# Fitting a helical minibinder to lambda protein D

This site on bacteriophage lambda head decoration protein D poses a problem of mixed chemistry. Hydrophobic side chains on its strands lie beside acidic and basic ones, and a binder has to cover the former without leaving the latter deprived of water or partners. All structures and outcomes below are a prediction model's expectations, not measurements, and real binding may differ.

Target sequence: MLTQDRNTKQMATADRLILPIAANTVIYQGGLVAINAAGEAVPAAATAGLKVAGRAEAHVDNRYSGTGENSIAVGRGIFLYRNSTANPVTAAQLLEDCFVEDDETVRVSTAGTNIRAGKVISLDAKGVWVEIR

Starting binder, 66 residues: DEDEDEEEEFARYVKELIRERKKNGALSSEDLIEIYLQLLSNDDFDMNDELIKIFKEAIIAVLASQ

Here is the predicted structure of the unmutated complex.
């Protein structure tokens, strides 16, 4: 039985994850966040081995700290990201996957490295609505 | 075939949701997102690849018409 308060950690809330941030890394609020092979949060990129986790809920600067000294809350949901100019998502991809171009932009698949960003729910002049779960 | 009956029922439900939203004009991204969320929350249907394809075809047809 407890004899003092317990800091009972939570790993997720409804549609949210809390992840340790990689060393020498800045994560900007609203950006796409991926998990690398070491289980650390990084800005999403078209880099082999990354798995998209969601949208950054805050700006966190981990440039002057080691791995895991800071954490980022990452939200799951349907988010509006920029559509690639070079490799745009079109109506042909509705309810299909789109892929990471960078931490604010999604694209269709290419011959190079394709990191899944999420499911395309809608498109408009402002960008691509992406479901990340 | 039971799967074909479910697919026909789903297609009819999708058309009904689209029709309801179109009462307010052409479908927006917000309308599509809300329809999608309604389909996911409906316990009568288990969203599989076939039902997703039916939904996609219905949305493309509507967007082409407006």
């Amino acid at each position: 039985m407890l004899t003092q308060d317990r800091n009972t950690k939570q790993m997720a809330t409804a549609d949210r994850l809390i992840l340790p941030i990689a060393a020498n890394t800045v994560i900007y609020q609203g950006g796409l966040v991926a998990i690398n092979a070491a289980g650390e949060a990084v800005p999403a990129a078209a880099t082999a081995g990354l798995k998209v986790a969601g949208r950054a809920e805050a700006h966190v600067d981990n440039r002057y700290s080691g791995t895991g000294e800071n954490s980022i809350a990452v939200g799951r949901g349907i988010f509006l990201y920029r559509n690639s100019t070079a490799n745009p998502v079109t109506a042909a991809q509705l309810l299909e996957d789109c892929f990471v171009e960078d931490d604010e932009t999604v694209r269709v698949s290419t011959a190079g490295t394709n990191i899944r960003a999420g499911k395309v729910i809608s498109l408009d002049a402002k960008g691509v609505w992406v479901e990340i779960r | 075939d039971e799967d074909e009956d479910e697919e026909e029922e789903f297609a009819r439900y999708v058309k009904e949701l689209i029709r309801e939203r179109k009462k307010n004009g052409a479908l927006s991204s917000e309308d599509l997102i809300e329809i999608y969320l309604q389909l996911l929350s409906n316990d009568d249907f288990d969203m599989n690849d076939e039902l997703i394809k039916i939904f996609k075809e219905a949305i493309i047809a509507v967007l082409a018409s407006q």

The binder met the site with helices 2 and 3. Each step made substitutions in the parent, meaning the best design up to that point. Residues belong to the binder unless identified as the target's.

## Step 1: Positions 33, 37 and 40

Helix 2 received p.Ile33Leu, p.Leu37Val and p.Leu40Trp. Ile33 had rested against target Ile78, Ile121 and Trp129, Leu37 had met target Ile78, and Leu40 had grazed target Glu131.

The variant was predicted to bind much worse and was discarded. It could not be placed reliably, perhaps because reshaped aliphatic groups and a bulky indole together spoiled the fit.

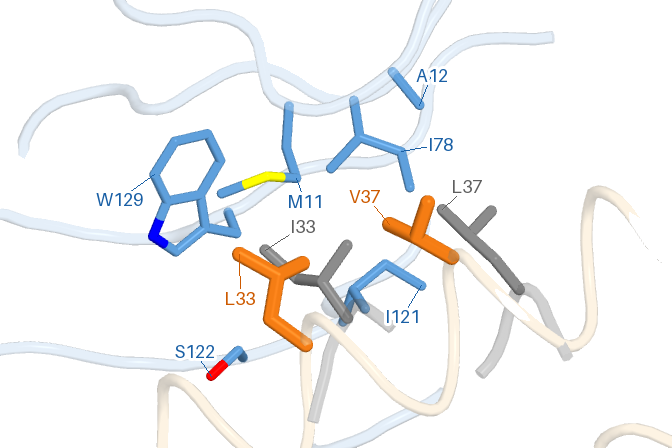
Substitutions p.Ile33Leu and p.Leu37Val, with old side chains gray, new ones orange, and target residues including Ile78, Ile121 and Trp129 blue. Each close-up shows one of several predicted models, with close polar atoms joined by dashes; the text follows the consensus of the predictions, so the two can differ.

## Step 2: Positions 29, 32 and 52

This step combined p.Ser29Ala and p.Leu32Ile in helix 2 with p.Ile52Thr in helix 3. Ser29 had hydrogen-bonded to the target's Ser122, Asp124 and Leu123 backbone. Leu32 had touched target Ser122, and Ile52 target Leu95.

The modelled interaction got much stronger, and this became the parent. Ala29 lay against target Asp124 and made a backbone hydrogen bond to target Ser122. Ile32 and Thr52 kept their predecessors' partners, while Glu34 gained target Met11 and Leu37 left target Ile78. Alanine may have let the helix seat better, although its contribution was not isolated.

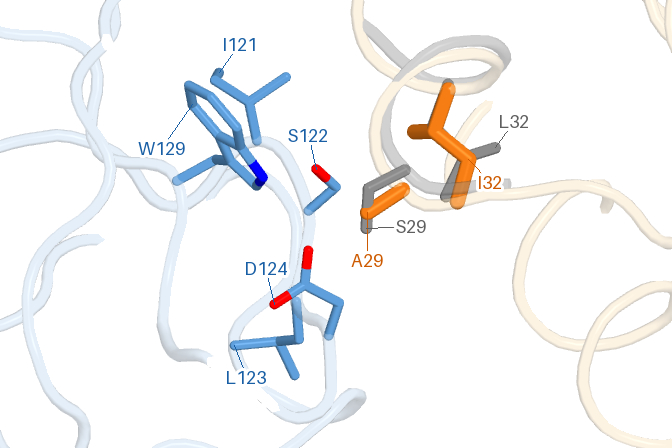
Substitutions p.Ser29Ala and p.Leu32Ile beside target Ser122, Leu123 and Asp124.

## Step 3: Positions 34, 37 and 39

Next came p.Glu34Arg, p.Leu37Met and p.Leu39Val, all in helix 2. Glu34 had contacted target Met11 and Leu37 target Ala12, while Leu39 had no stable partner.

Predicted binding fell sharply, so the parent stayed. Arg34 and Val39 made no lasting contact, and Met37 only brushed target Ile78. Despite new contacts elsewhere, Tyr36 lost its packing against target Ile78 and its hydrogen bond to target Glu131, a plausible source of the decline.

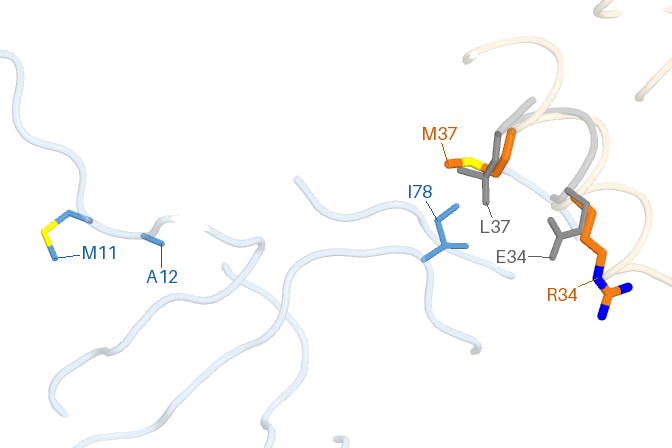
Substitutions p.Leu37Met and p.Glu34Arg near target Met11, Ala12 and Ile78.

## Step 4: Positions 29, 32, 37 and 60

The substitutions were p.Ala29Gln, p.Ile32Leu, p.Leu37Ile and p.Ile60Ser. Ala29 and Ile32 had shared target Ser122, Leu37 had met target Ala12, and Ile60 in helix 3 had skimmed target Ala91 and Leu94.

The set was predicted to diminish binding greatly and was dropped. No dependable complex emerged. Glutamine may have been too long where the binder's backbone approached the target.

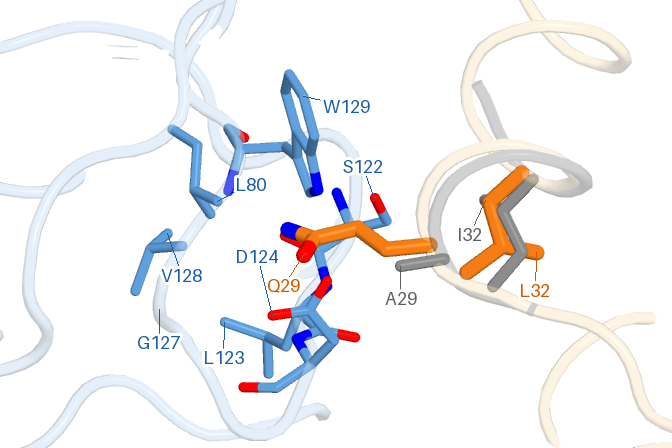
Substitutions p.Ala29Gln and p.Ile32Leu, overlaid on the parent's pose near target Ser122, Leu123 and Asp124.

## Step 5: Positions 29, 30, 33 and 55

Here p.Ala29Lys, p.Glu30Gln, p.Ile33Phe and p.Phe55Ala came together. Ala29 and Glu30 had sat near target Asp124. Ile33 had covered the hydrophobic patch of target Met11, Ile78, Ile121 and Trp129, and Phe55 in helix 3 had touched target Leu95.

The modelled interaction got far weaker, leaving the parent in place. The binder's position was uncertain, but crowding at 29 and 33 and lost nonpolar surface at 55 were possible causes.

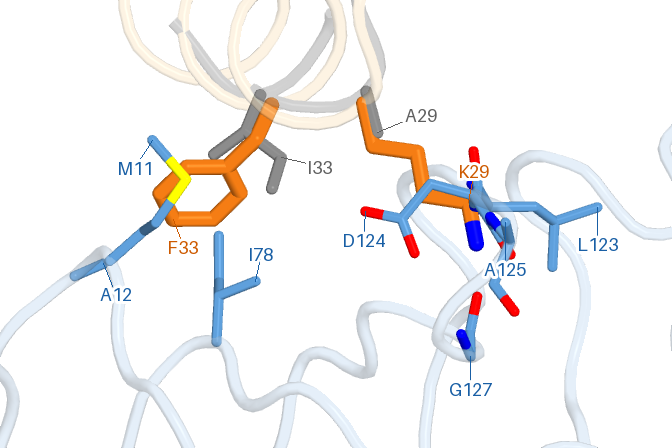
Substitutions p.Ile33Phe and p.Ala29Lys, overlaid on the parent's pose near target Met11, Ile78 and Asp124.

## Step 6: Positions 36, 56 and 60

This variant carried p.Tyr36Trp, p.Lys56Arg and p.Ile60Met. Tyr36 had spanned target Ile78, Leu95 and Ile121 and hydrogen-bonded to target Glu131. Lys56 had paired with target Glu96 and bonded to the backbone of target Ala92 and Leu94. Ile60 had grazed target Ala91 and Leu94.

It was predicted to bind much worse and was set aside. The binder shifted and lost contacts with target Met11. Arg56 kept the salt bridge and met target Leu95, but Trp36 and Met60 made only glancing contacts. Tryptophan probably could not reproduce tyrosine's combination of ring and hydroxyl.

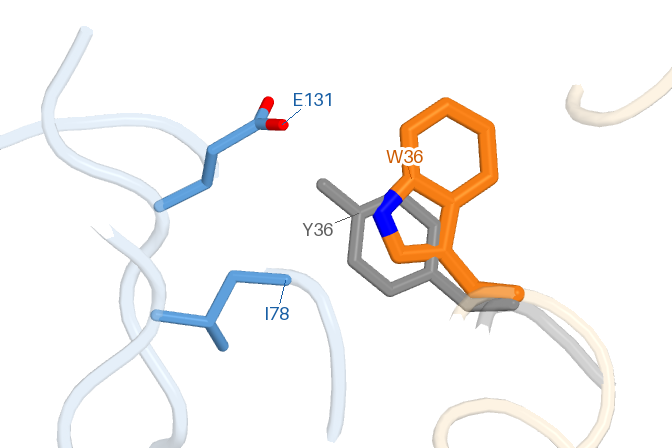
Substitution p.Tyr36Trp beside target Ile78 and Glu131, with the parent overlaid on the new pose.

## Step 7: Positions 30, 33, 37 and 59

The parent received p.Glu30Gln, p.Ile33Val, p.Leu37Glu and p.Ile59Ala. Glu30 and Ile33 had shared target Met11, Leu37 had touched target Ala12, and Ile59 in helix 3 had just reached target Leu94.

Predicted binding dropped steeply, and nothing was kept. No reliable arrangement was found. Placing a carboxylate at 37, beside nonpolar groups, may have been costly.

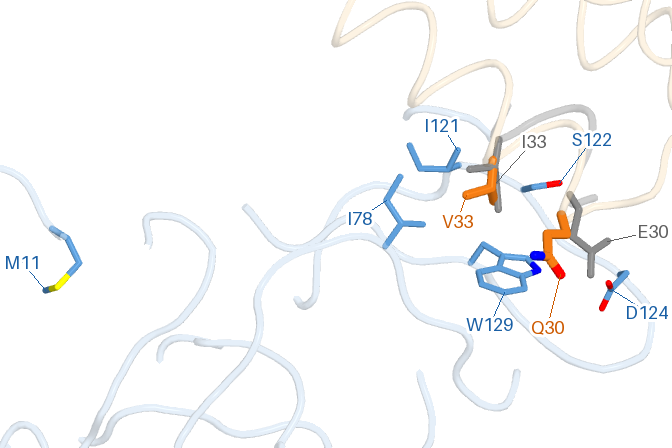
Substitutions p.Ile33Val and p.Glu30Gln near target Met11, Asp124 and Trp129.

## Step 8: Positions 30, 32, 33 and 55

This step joined p.Glu30Lys, p.Ile32Asp, p.Ile33Val and p.Phe55Leu. The old residues had contacted, respectively, the target's Met11, Ser122, hydrophobic patch and Leu95.

The modelled interaction weakened greatly, and the parent remained. Without a trustworthy complex the cause stayed open, though the charge reversal at 30 and the cost of burying aspartate at 32 were candidates.

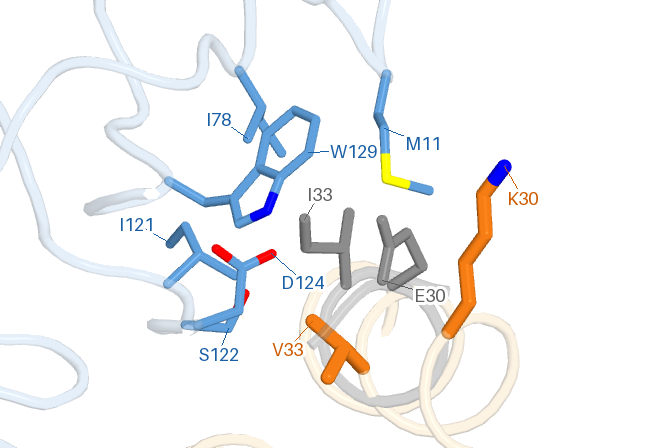
Substitutions p.Ile33Val and p.Glu30Lys, overlaid on the parent's pose near target Met11, Asp124 and Trp129.

## Step 9: Positions 5, 31, 33 and 52

The substitutions were p.Asp5Glu, p.Asp31Gly, p.Ile33Val and p.Thr52Ser. Neither Asp5 in helix 1 nor Asp31 in helix 2 had a regular partner. Ile33 had covered the hydrophobic patch, and Thr52 had met target Leu95.

This variant was predicted to bind far worse and was rejected. Val33 held only target Ile78 and Trp129, Ser52 and Tyr36 loosened from target Leu95, and Lys56 lost its salt bridge. Removing threonine's methyl group may have contributed, as may glycine's tendency to destabilize helices.

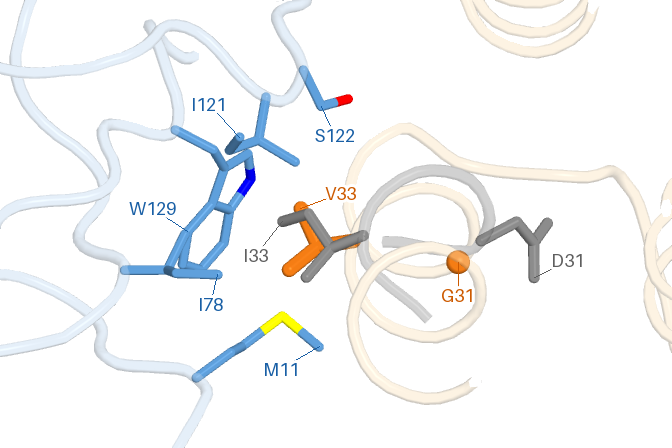
Substitutions p.Ile33Val and p.Asp31Gly with target Ile78, Ile121 and Trp129.

## Step 10: Positions 26, 33, 40 and 55

Next came p.Ala26Ile, p.Ile33Val, p.Leu40Arg and p.Phe55Leu. Ala26, in a loop, had no stable partner. Ile33 had covered the hydrophobic patch, Leu40 had grazed target Glu131, and Phe55 had met target Leu95.

The combination was predicted to boost binding and became the parent. Arg40 formed a salt bridge with target Glu131, despite the nearby positive charge of target Arg133, and Glu30 gained one with target Lys126. Val33 and Leu55 preserved the earlier contacts, while Ile26 remained unengaged. The new ion pairs were a likely reason, though no substitution was tested alone.

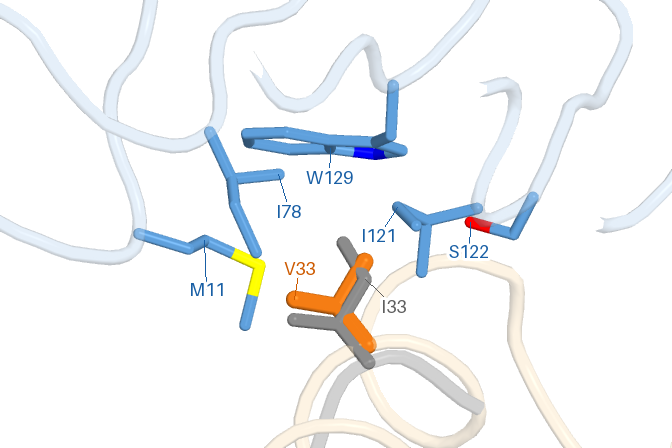
Substitution p.Ile33Val among target Met11, Ile78, Ile121 and Trp129.

## Step 11: Positions 30, 33, 40 and 52

This step introduced p.Glu30Trp, p.Val33Asn, p.Arg40Tyr and p.Thr52Tyr. Glu30 and Arg40 had paired with target Lys126 and Glu131, Val33 had occupied the hydrophobic patch, and Thr52 had touched target Leu95.

The modelled interaction got much weaker, so the parent stood. No credible placement emerged, plausibly because both ion pairs were removed and a polar amide faced the hydrophobic patch.

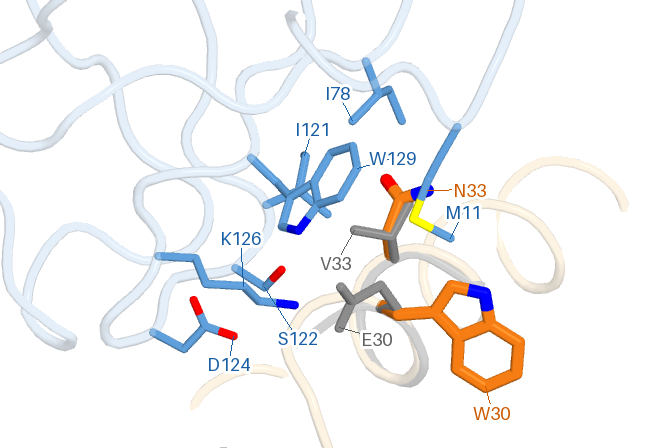
Substitutions p.Val33Asn and p.Glu30Trp, overlaid on the parent's pose near target Ile78, Lys126 and Trp129.

## Step 12: Positions 30, 34, 36 and 40

Helix 2 received p.Glu30Asp, p.Glu34Lys, p.Tyr36Trp and p.Arg40Lys. Both glutamates had lain against target Met11, while Tyr36 and Arg40 had shared target Glu131.

These were predicted to diminish binding severely and were dropped. The complex was too uncertain to read. Tryptophan at 36 was again suspect, and the shorter residues at 30 and 40 may have kept their charges without reaching their partners.

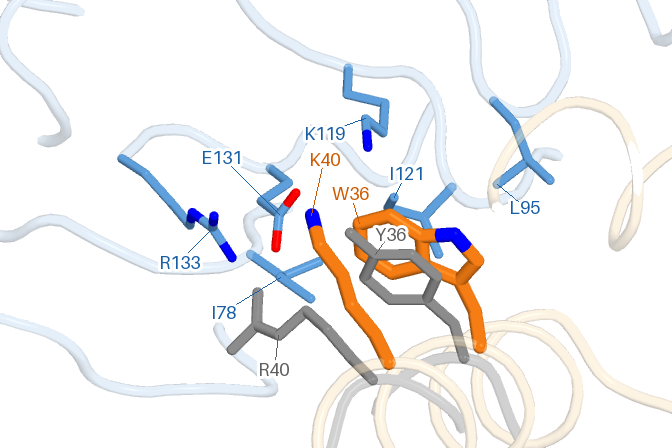
Substitutions p.Tyr36Trp and p.Arg40Lys, overlaid on the parent's pose near target Ile78, Glu131 and Arg133.

## Step 13: Positions 33, 34 and 40

The substitutions were p.Val33Phe, p.Glu34Asn and p.Arg40Asp. Val33 had sat on the hydrophobic patch, Glu34 against target Met11, and Arg40 opposite target Glu131.

Binding was predicted to be far worse, and the parent was retained. The model settled on no clear arrangement. Phenylalanine may have crowded the patch, and aspartate probably repelled target Glu131.

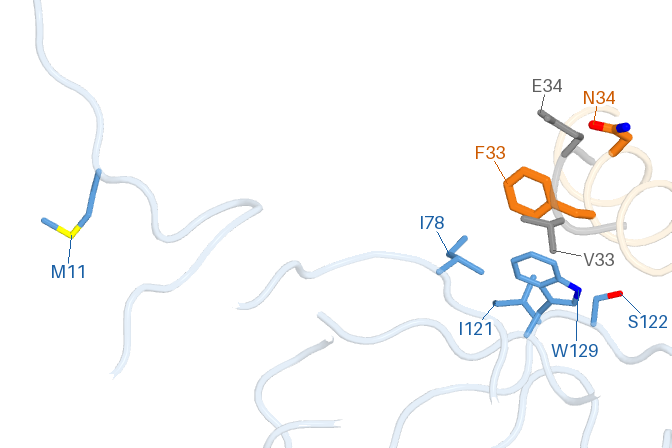
Substitutions p.Val33Phe and p.Glu34Asn near target Met11, Ile78 and Trp129.

## Step 14: Positions 30, 36, 40 and 55

This variant combined p.Glu30Met, p.Tyr36Ile, p.Arg40His and p.Leu55Thr. Glu30 had paired with target Lys126, Tyr36 and Arg40 had engaged target Glu131, and Leu55 had touched target Leu95.

The modelled interaction weakened sharply, and the variant was discarded. It had no dependable position, perhaps because both charged target residues lost their polar partners at once.

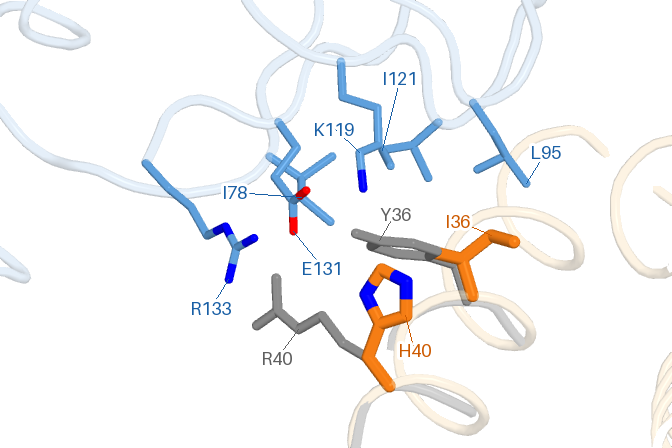
Substitutions p.Tyr36Ile and p.Arg40His near target Leu95, Glu131 and Arg133.

## Step 15: Positions 5, 15 and 60

Here p.Asp5Glu and p.Lys15Arg in helix 1 accompanied p.Ile60Leu. Of the old residues, only Ile60 had reached the target, lightly, at its Ala91 and Leu94.

The variant was predicted to bind much worse and was not kept. Leu60 and Ile59 settled against target Ala91, but Thr52 and Leu55 left target Leu95, and Lys56 lost its salt bridge to target Glu96. Helix 3 apparently traded useful contacts for poorer ones, although the contacts did not explain why such conservative substitutions had this effect.

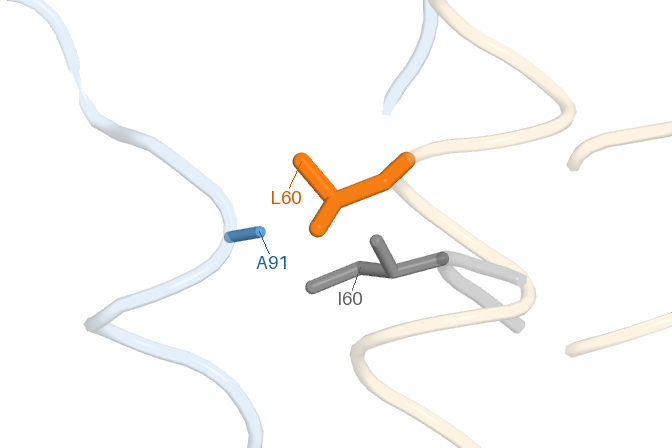
Substitution p.Ile60Leu beside target Ala91, with the parent overlaid on the new pose.

## Step 16: Positions 29, 32, 36 and 55

The parent received p.Ala29Gly, p.Ile32Leu, p.Tyr36Gln and p.Leu55Ile. Ala29 and Ile32 had met target Ser122, while Tyr36 and Leu55 had shared target Leu95.

Predicted binding fell greatly, leaving the parent unchanged. The binder could not be positioned with confidence. Glycine may have loosened helix 2, and glutamine lacked tyrosine's broad packing surface.

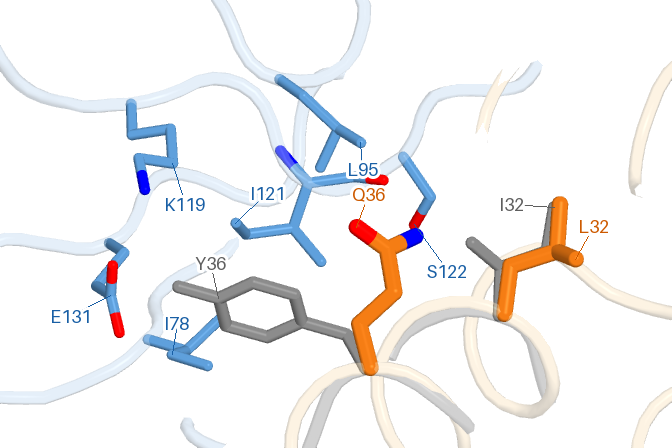
Substitutions p.Tyr36Gln and p.Ile32Leu, overlaid on the parent's pose near target Leu95, Ser122 and Glu131.

## What the target wants from a binder

The best design came from step 10 and included the substitutions of step 2. It was predicted to bind far better than the starting binder, with a confidently modelled interface.

Final sequence: DEDEDEEEEFARYVKELIRERKKNGILSAEDIVEIYLQLRSNDDFDMNDELTKILKEAIIAVLASQ

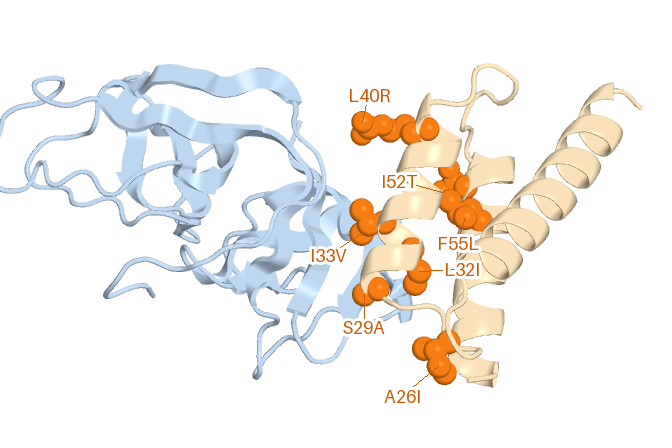
The final complex, with the target pale blue, the binder pale orange and side chains that differ from the start as orange spheres.

The predictions favored a nonpolar centre on helix 2: valine or isoleucine at 33 on the hydrophobic patch, leucine at 37 beside it, and tyrosine at 36, whose ring packed while its hydroxyl bonded to target Glu131. Near target Ser122 they favored a small alanine at 29 together with isoleucine at 32. On helix 3, threonine at 52 and leucine or phenylalanine at 55 covered target Leu95.

Around that centre they favored Glu34 against target Met11 and complementary charges: Glu30, Arg40 and Lys56 facing target Lys126, Glu131 and Glu96, respectively.

They disfavored variants with long side chains at 29, aromatic or polar residues at 33, replacements for Tyr36, acids at 32, 37 or 40, or changes to Ile60. Because substitutions always came in groups, these preferences remained inferences. Valine at 33 illustrated the need for caution, appearing in three rejected variants and also in the best design.